The target was a bacterial PEGA domain-containing protein.

Target sequence: MEHVIVRFPESRIVFIDGAEGGITNRRLRVDEGTHTFKLADPKDYTPNWRRPTVTGTNPNKPMEVIFEKIQV

Starting nanobody (VHH), numbered sequentially along the chain: QVQLVETGGGSVQAGDSLTLSCAASERIVGMIEIGWYRQVPGKEREPVAALILILGSTNYADSVEGRFTISRDNAKNTMYLRMSSLKPEDTAVYYCAAGVLTRRGTSEQYWGQGTQVTVSS

Backbone model:
Amino acid sequence: MEHVIVRFPESRIVFIDGAEGGITNRRLRVDEGTHTFKLADPKDYTPNWRRPTVTGTNPNKPMEVIFEKIQV
Amino acid sequence: QVQLVETGGGSVQAGDSLTLSCAASERIVGMIEIGWYRQVPGKEREPVAALILILGSTNYADSVEGRFTISRDNAKNTMYLRMSSLKPEDTAVYYCAAGVLTRRGTSEQYWGQGTQVTVSS
């Protein structure tokens, strides 16, 4: 079981592999492996998705998945 | 009305290269991103590469970064995926997609029909 924080300047629903998986800026748990991360609409963020391989994490050292806010 | 058509798929051996093309039947107004996805039977379609048009930047899945390159020829309404150092795990049907921003700030996507890429060891 791996640990991830999806970073974004505001609270936003996170989709992991197409399913609602949590909220930005909170520690989330995912299985080890490759996962697709997206945010809920509006489409005011970049990149459009991230697909990292999540491995080697622990609760004190989660992987950070970063989205930046853009003006659309 | 707008159609995307992929070409360039085929069977190759591990280590080989292929270039996929995706042609649009007409220019797509409001396009914010273009990209490639792939699907293995029994699994969900996964994103592979994207060109984020509003930033002029590229985005790649970890599994293909350094091996695949997405590009676009605006004059021909065509995008490309150059795939090098191909591996058997790259075997899939590859789809091109164009994302268009709606006035509500959501996106809609146009999809191609797909082209098969098979990589033998």

All structures and effects on binding described here came from computation, and none was measured in an experiment.

The first mutant, Ile52Ala/Asn59Asp/Gly105Val/Thr106Asn, made the modelled interaction much weaker. In the starting nanobody, CDR2 residue Ile52 lay against target Pro47, Asn59 hydrogen-bonded to target Asn48 and the backbone of Trp49, and CDR3 residue Gly105 shared a backbone hydrogen bond with target Lys43. Aspartate lacks asparagine's hydrogen-bond donor, which may have mattered, but the mutant could not be placed reliably on the target and no single substitution could be blamed.

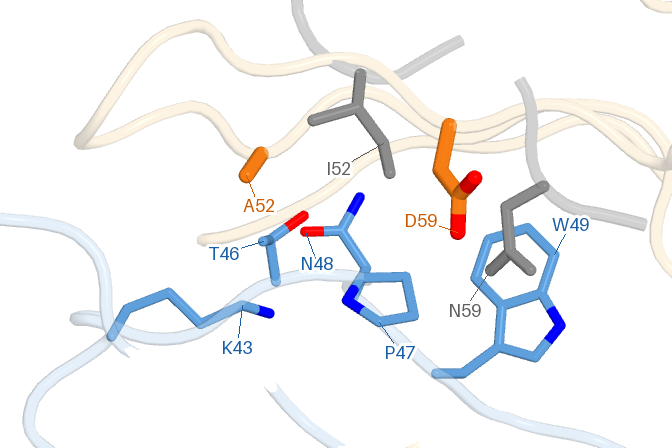
Asn59Asp and Ile52Ala near target Lys43, Thr46, Pro47, Asn48 and Trp49, with old side chains gray, new ones orange and target residues blue. Only one of the repeated predictions is pictured each time, with dashes for its possible hydrogen bonds; the text goes by what most predictions agree on, which may be fewer bonds.

With Glu33Asp/Ile52Tyr/Leu55Pro/Asn59Ile, also made from the starting design, the modelled interaction weakened sharply. Glu33 in CDR1 had hydrogen-bonded to target Asn48, and Leu55 in CDR2 had rested on target Thr46. No dependable binding geometry emerged. Shortening Glu33 and removing the amide at 59 could each have cost polar contacts.

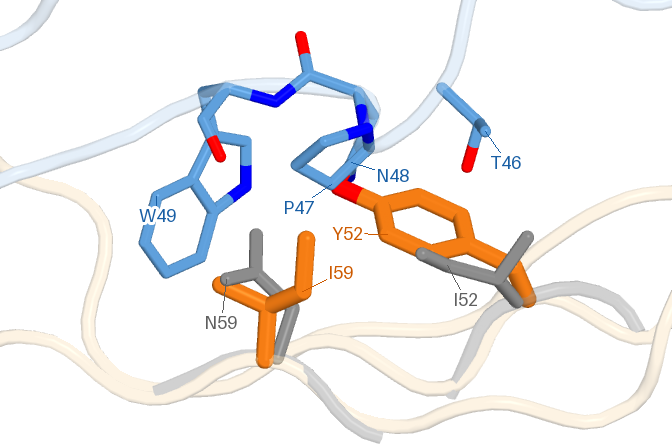
Asn59Ile and Ile52Tyr laid onto the earlier pose, near target Thr46, Pro47, Asn48 and Trp49.

Ala50Ile/Leu55Pro/Gly105Gln/Thr106Gly left the modelled interaction far weaker. The small Ala50 of CDR2 had sat against target Trp49, where isoleucine may have been too bulky, and proline at 55 could have distorted the loop. The mutant's placement was too uncertain to check either idea, and the starting sequence remained the working design.

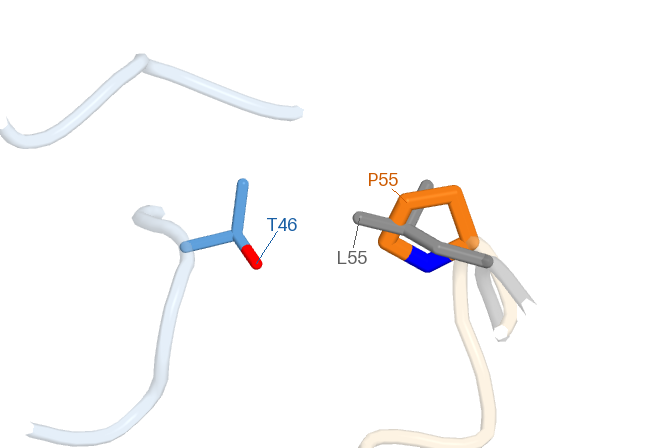
Leu55Pro laid onto the earlier pose, beside target Thr46.

Gly99Ser, in CDR3, greatly strengthened the modelled interaction. Glycine had made no lasting contact with the target, whereas serine hydrogen-bonded to target Asn48. Framework residue Asp62 also gained packing against target Thr53. A small hydroxyl group probably suited this spot because it could partner the Asn48 amide while adding little bulk. This mutant became the working design.

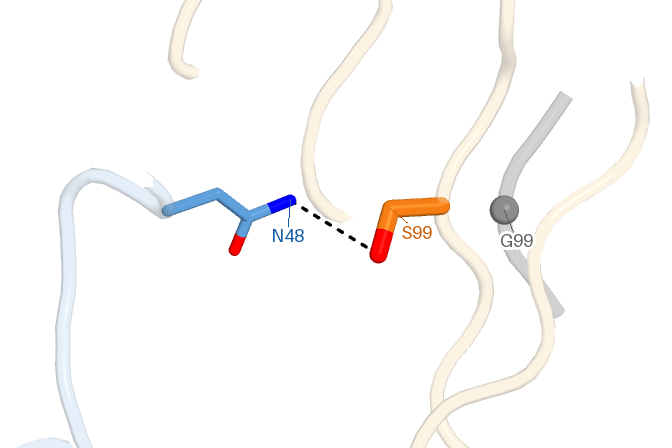
Gly99Ser beside target Asn48.

The modelled interaction became much weaker with Ile52Thr/Asn59Tyr/Ser99Asp/Ser107Tyr. Thr52 and Tyr59 both hydrogen-bonded to target Glu68, Asp99 kept the bond to Asn48, and Tyr107 lay against Lys43 as serine had. However, position 59 lost its hydrogen bonds to target Arg50 and the Trp49 backbone, the binder's Ile54 and Leu55 left target Thr46, and its framework Pro47 left target Thr36. The new bonds apparently did not compensate for this rearrangement.

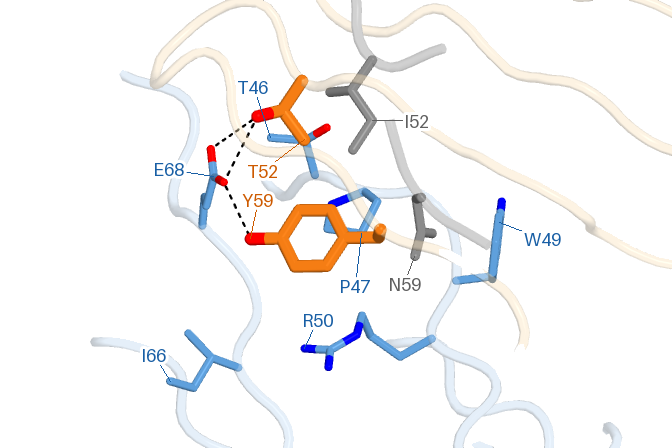
Asn59Tyr and Ile52Thr near target Thr46, Pro47, Trp49, Arg50, Ile66 and Glu68.

Ser107Thr/Gln109Arg, both in CDR3, produced a far weaker modelled interaction. Threonine rested on target Lys43 just as serine had, and arginine, like glutamine, only grazed target Asn48. These contacts did not explain the loss.

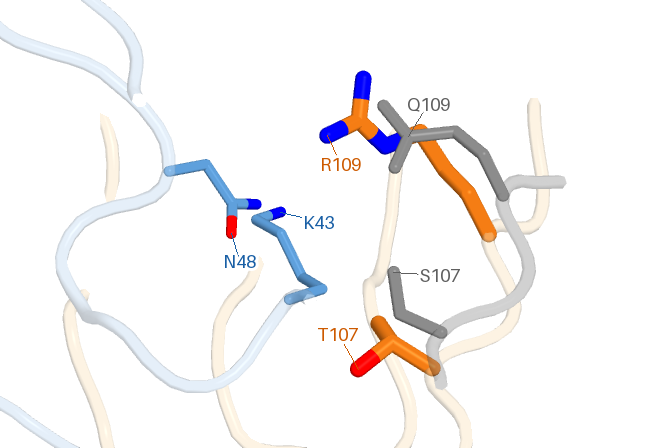
Ser107Thr and Gln109Arg near target Lys43 and Asn48.

Ser107Asn alone weakened the modelled interaction greatly. Asparagine kept the packing on target Lys43, added a backbone hydrogen bond with it and hydrogen-bonded to target Asn48, while the binder's Leu101 reached target Ile70. More contacts therefore did not mean a better prediction. The cause was unclear, although both this mutant and the previous one were consistent with position 107 disfavoring anything larger than serine.

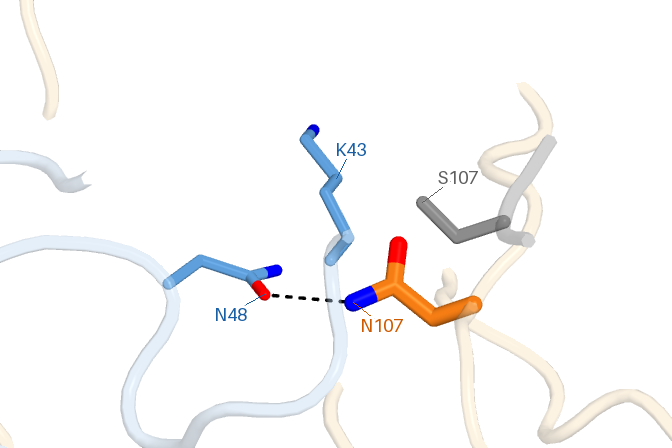
Ser107Asn near target Lys43 and Asn48.

For Ile54Pro/Asn59Met/Gly105Ser/Gln109Met, the modelled interaction was weaker. Proline gave up the packing of Ile54 on target Thr46 and Ile70, and binder Leu55 also lost Thr46. Methionine at 59 still lay against target Pro47 and Trp49 but no longer hydrogen-bonded to Arg50 or the Trp49 backbone. Positions 105 and 109 stayed at the fringe. The CDR2 losses probably outweighed a new hydrogen bond from framework Tyr37 to target Trp49, and the working design still carried only Gly99Ser.

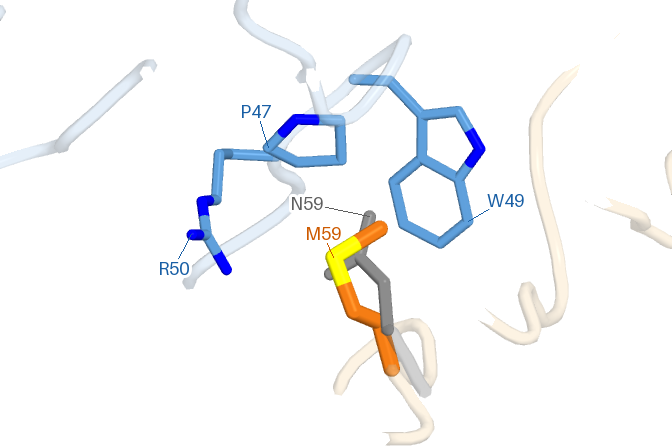
Asn59Met near target Pro47, Trp49 and Arg50.

Ser57Thr/Gly105Arg made the modelled interaction stronger. Gly105 had only brushed target Lys43 and Val72 in the working design, whereas the long arginine side chain packed against Val72. Binder Leu55 also gained contact with target Glu68. Neither serine nor threonine at 57, in CDR2, made steady contact, so arginine was the likelier contributor, though it was not tested alone. Both substitutions entered the working design.

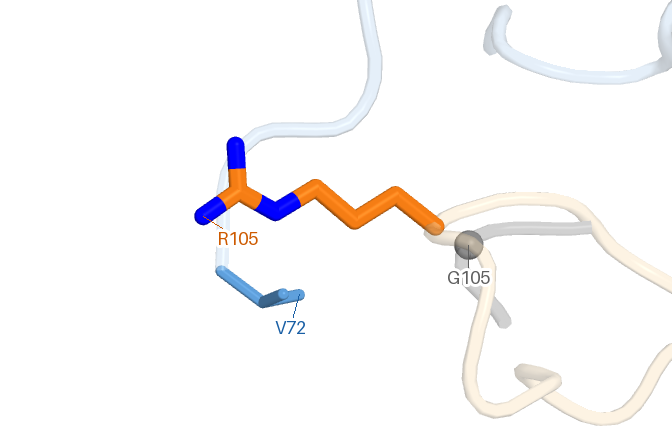
Gly105Arg beside target Val72, with the old binder laid onto the new pose.

With Ile32Val/Ile52Val/Leu53Ile/Thr102Arg, the modelled interaction grew stronger. Valine at 52 preserved the hydrophobic contact with target Pro47 using a smaller side chain. Position 32 in CDR1, which had skimmed target Ile70, now skimmed Thr46 too, while 53 and 102 had no persistent contact before or after. These small differences gave no clear reason for the gain. All four substitutions were carried forward.

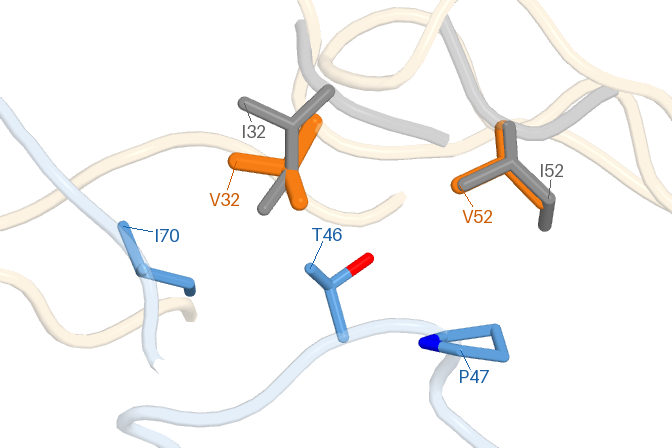
Ile52Val and Ile32Val near target Thr46, Pro47 and Ile70.

Ser99Ile/Ser107Asn brought a steep drop in the strength of the modelled interaction. Isoleucine touched target Asn48 but could not replace serine's hydrogen bond. Asn107 still bonded to the backbone of target Lys43, though no longer through its own backbone. Binder Glu33 lost its bond to Asn48 and binder Thr106 came off Lys43 and Asp44, while Tyr37 and Asn59 gained bonds to target Asn48 and Arg50, respectively. Since Ser107Asn had been damaging by itself, the share due to Ile99 was uncertain.

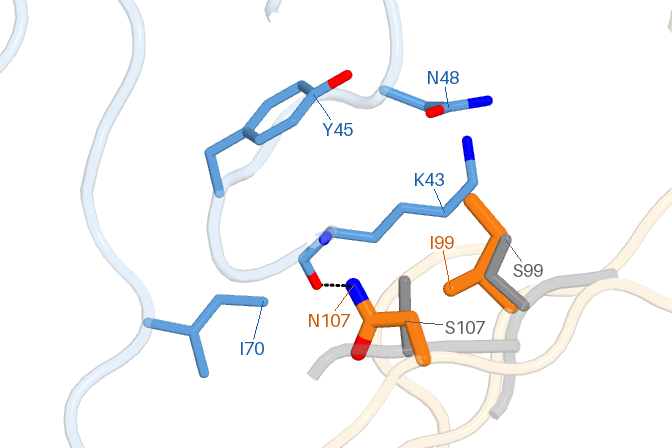
Ser107Asn and Ser99Ile near target Lys43, Tyr45, Asn48 and Ile70.

Under Leu55Phe/Arg105Lys, the modelled interaction got much weaker. Phenylalanine lay on target Thr46 and Glu68 as leucine had, and lysine kept both the positive charge and the contact with target Val72. Binder Val52 even gained packing on Thr46, and Asn59 a bond to target Arg50. The contacts left the result unexplained, but it showed that apparently conservative exchanges could be costly.

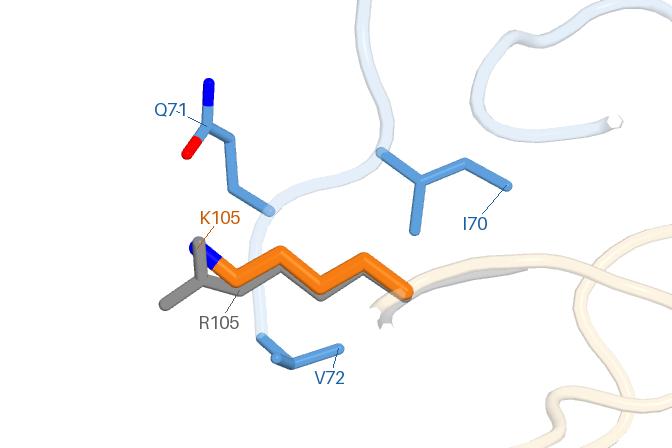
Arg105Lys near target Ile70, Gln71 and Val72.

Gln109Thr left the modelled interaction essentially unchanged. Both side chains made only glancing contact with target Lys43 and Asn48, as expected for a position at the rim of the interface. The working design kept glutamine.

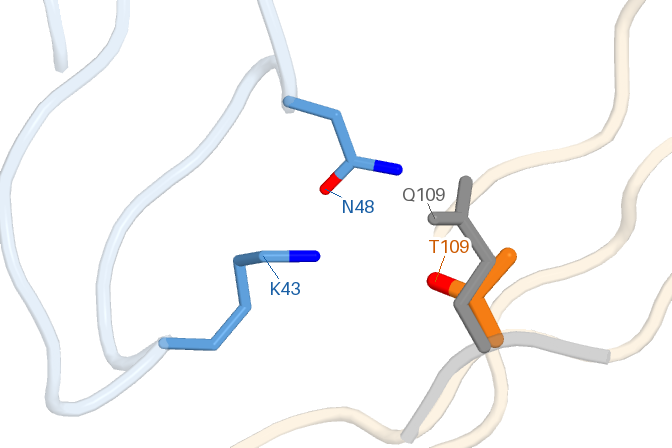
Gln109Thr near target Lys43 and Asn48.

Asn59Phe weakened the modelled interaction by a wide margin. Asparagine had rested on target Trp49 and hydrogen-bonded to its backbone, whereas the ring lay against target Pro47 and Arg50. Binder Glu33, Tyr37 and Ala50 picked up contacts, but Ile54 and Leu55 both lost target Thr46. This single substitution suggested that aromatic packing was a poor trade for the amide's hydrogen bond.

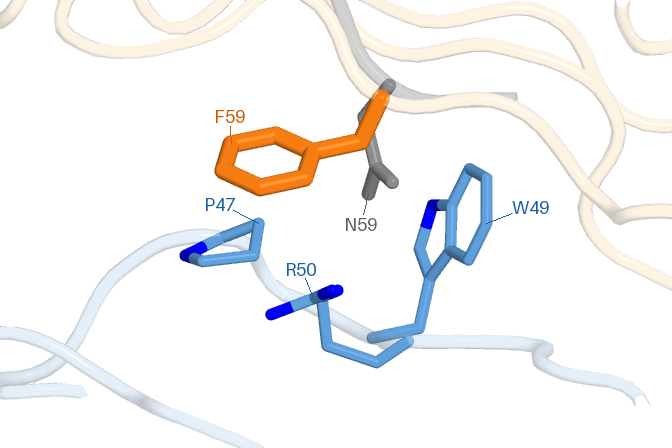
Asn59Phe near target Pro47, Trp49 and Arg50.

Asn59Tyr also gave a far weaker modelled interaction. Tyrosine sat against target Pro47 and Arg50 like phenylalanine, and its hydroxyl did not restore the bond to the Trp49 backbone. Binder Ile54 again left target Thr46, despite added packing by Glu33, Ala50 and Val52. The position seemed to need a polar group at asparagine's short reach.

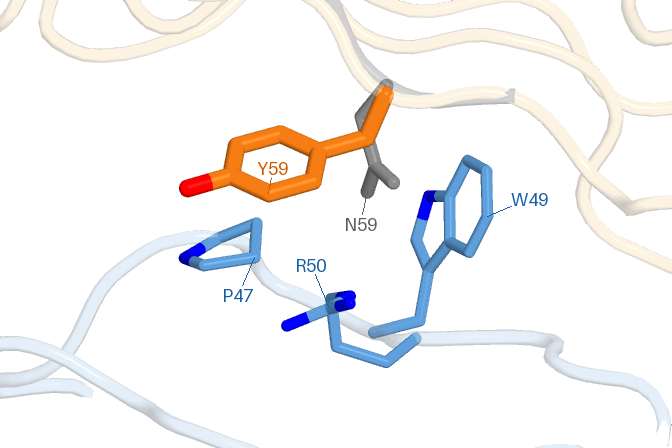
Asn59Tyr near target Pro47, Trp49 and Arg50.

The modelled interaction was much weaker for Ala50Gly/Leu55Ile/Asn59Lys/Ser107Ile. These substitutions altered the binder's light touch on target Trp49 at 50, its packing on Thr46 and Glu68 at 55, and the residues bonded to the Trp49 and Lys43 backbones at 59 and 107. No trustworthy complex was obtained, but the result agreed with the earlier sensitivity of 59 and 107.

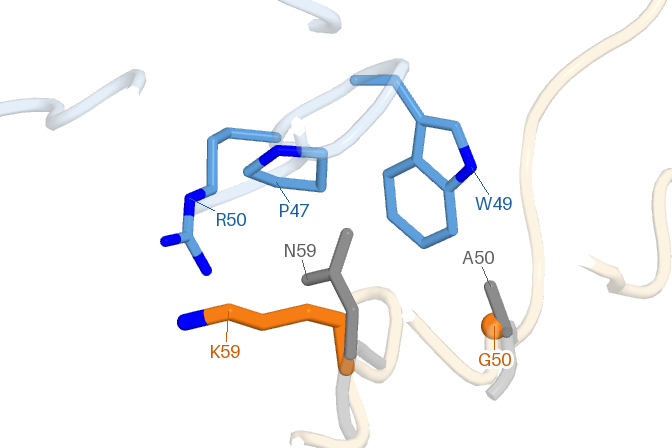
Asn59Lys and Ala50Gly laid onto the earlier pose, near target Pro47, Trp49 and Arg50.

Ala50Pro/Ser107Arg caused a large weakening of the modelled interaction. Ala50 had been in slight contact with target Trp49, and Ser107 had paired its backbone with that of target Lys43. Proline may have disturbed the strand leading into CDR2, and arginine would have put bulk and positive charge near the lysine. Both explanations remained tentative because the binding mode could not be resolved.

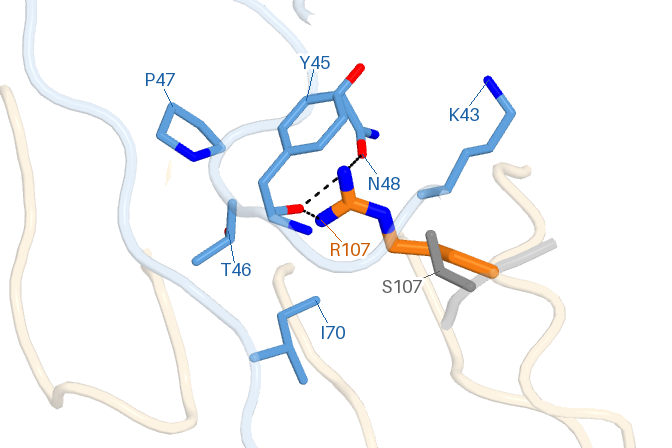
Ser107Arg near target Lys43, Tyr45, Thr46, Pro47, Asn48 and Ile70.

The best design overall carried Ile32Val/Ile52Val/Leu53Ile/Ser57Thr/Gly99Ser/Thr102Arg/Gly105Arg. Its interface was predicted with confidence, and its modelled interaction was much stronger than that of the starting nanobody.

Final sequence: QVQLVETGGGSVQAGDSLTLSCAASERIVGMVEIGWYRQVPGKEREPVAALVIILGTTNYADSVEGRFTISRDNAKNTMYLRMSSLKPEDTAVYYCAASVLRRRRTSEQYWGQGTQVTVSS

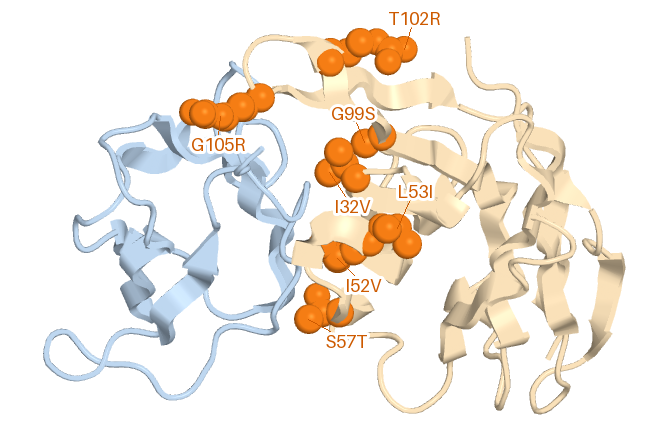
The final complex, with the target pale blue, the binder pale orange and side chains that differ from the start shown as orange spheres.

The predictions favored a binder that met the target loop from Lys43 to Thr53 with well-placed polar groups, notably Glu33 and the small Ser99 bonded to target Asn48, and Asn59 bonded to the Trp49 backbone. Ser107 paired with the backbone of target Lys43, while Thr106 lay on Lys43 and Asp44. Around these bonds, the predictions favored aliphatic side chains, with Val52 on target Pro47, Ile54 and Leu55 on Thr46, and Leu55 also on Glu68. The long Arg105 reached target Val72.

The binder's framework, never varied, supplied the rest of the modelled interface. Its Tyr37 and Pro47 lay on target Trp49, Glu46 formed a salt bridge with target Arg51, and Asp62 hydrogen-bonded to the backbone of target Arg51 and Thr53.

The predictions argued most clearly against aromatic rings at binder position 59 and asparagine at 107, and every mutant that replaced Asn59 or Ser107 fared worse. So did every mutant that changed Ala50 or Leu55 or put proline in CDR2, although those substitutions were only tried in combination. Position 109 tolerated threonine without benefit. Overall, the predictions favored keeping the existing hydrogen bonds and adding a small polar partner for target Asn48, while extra contacts alone were a poor guide.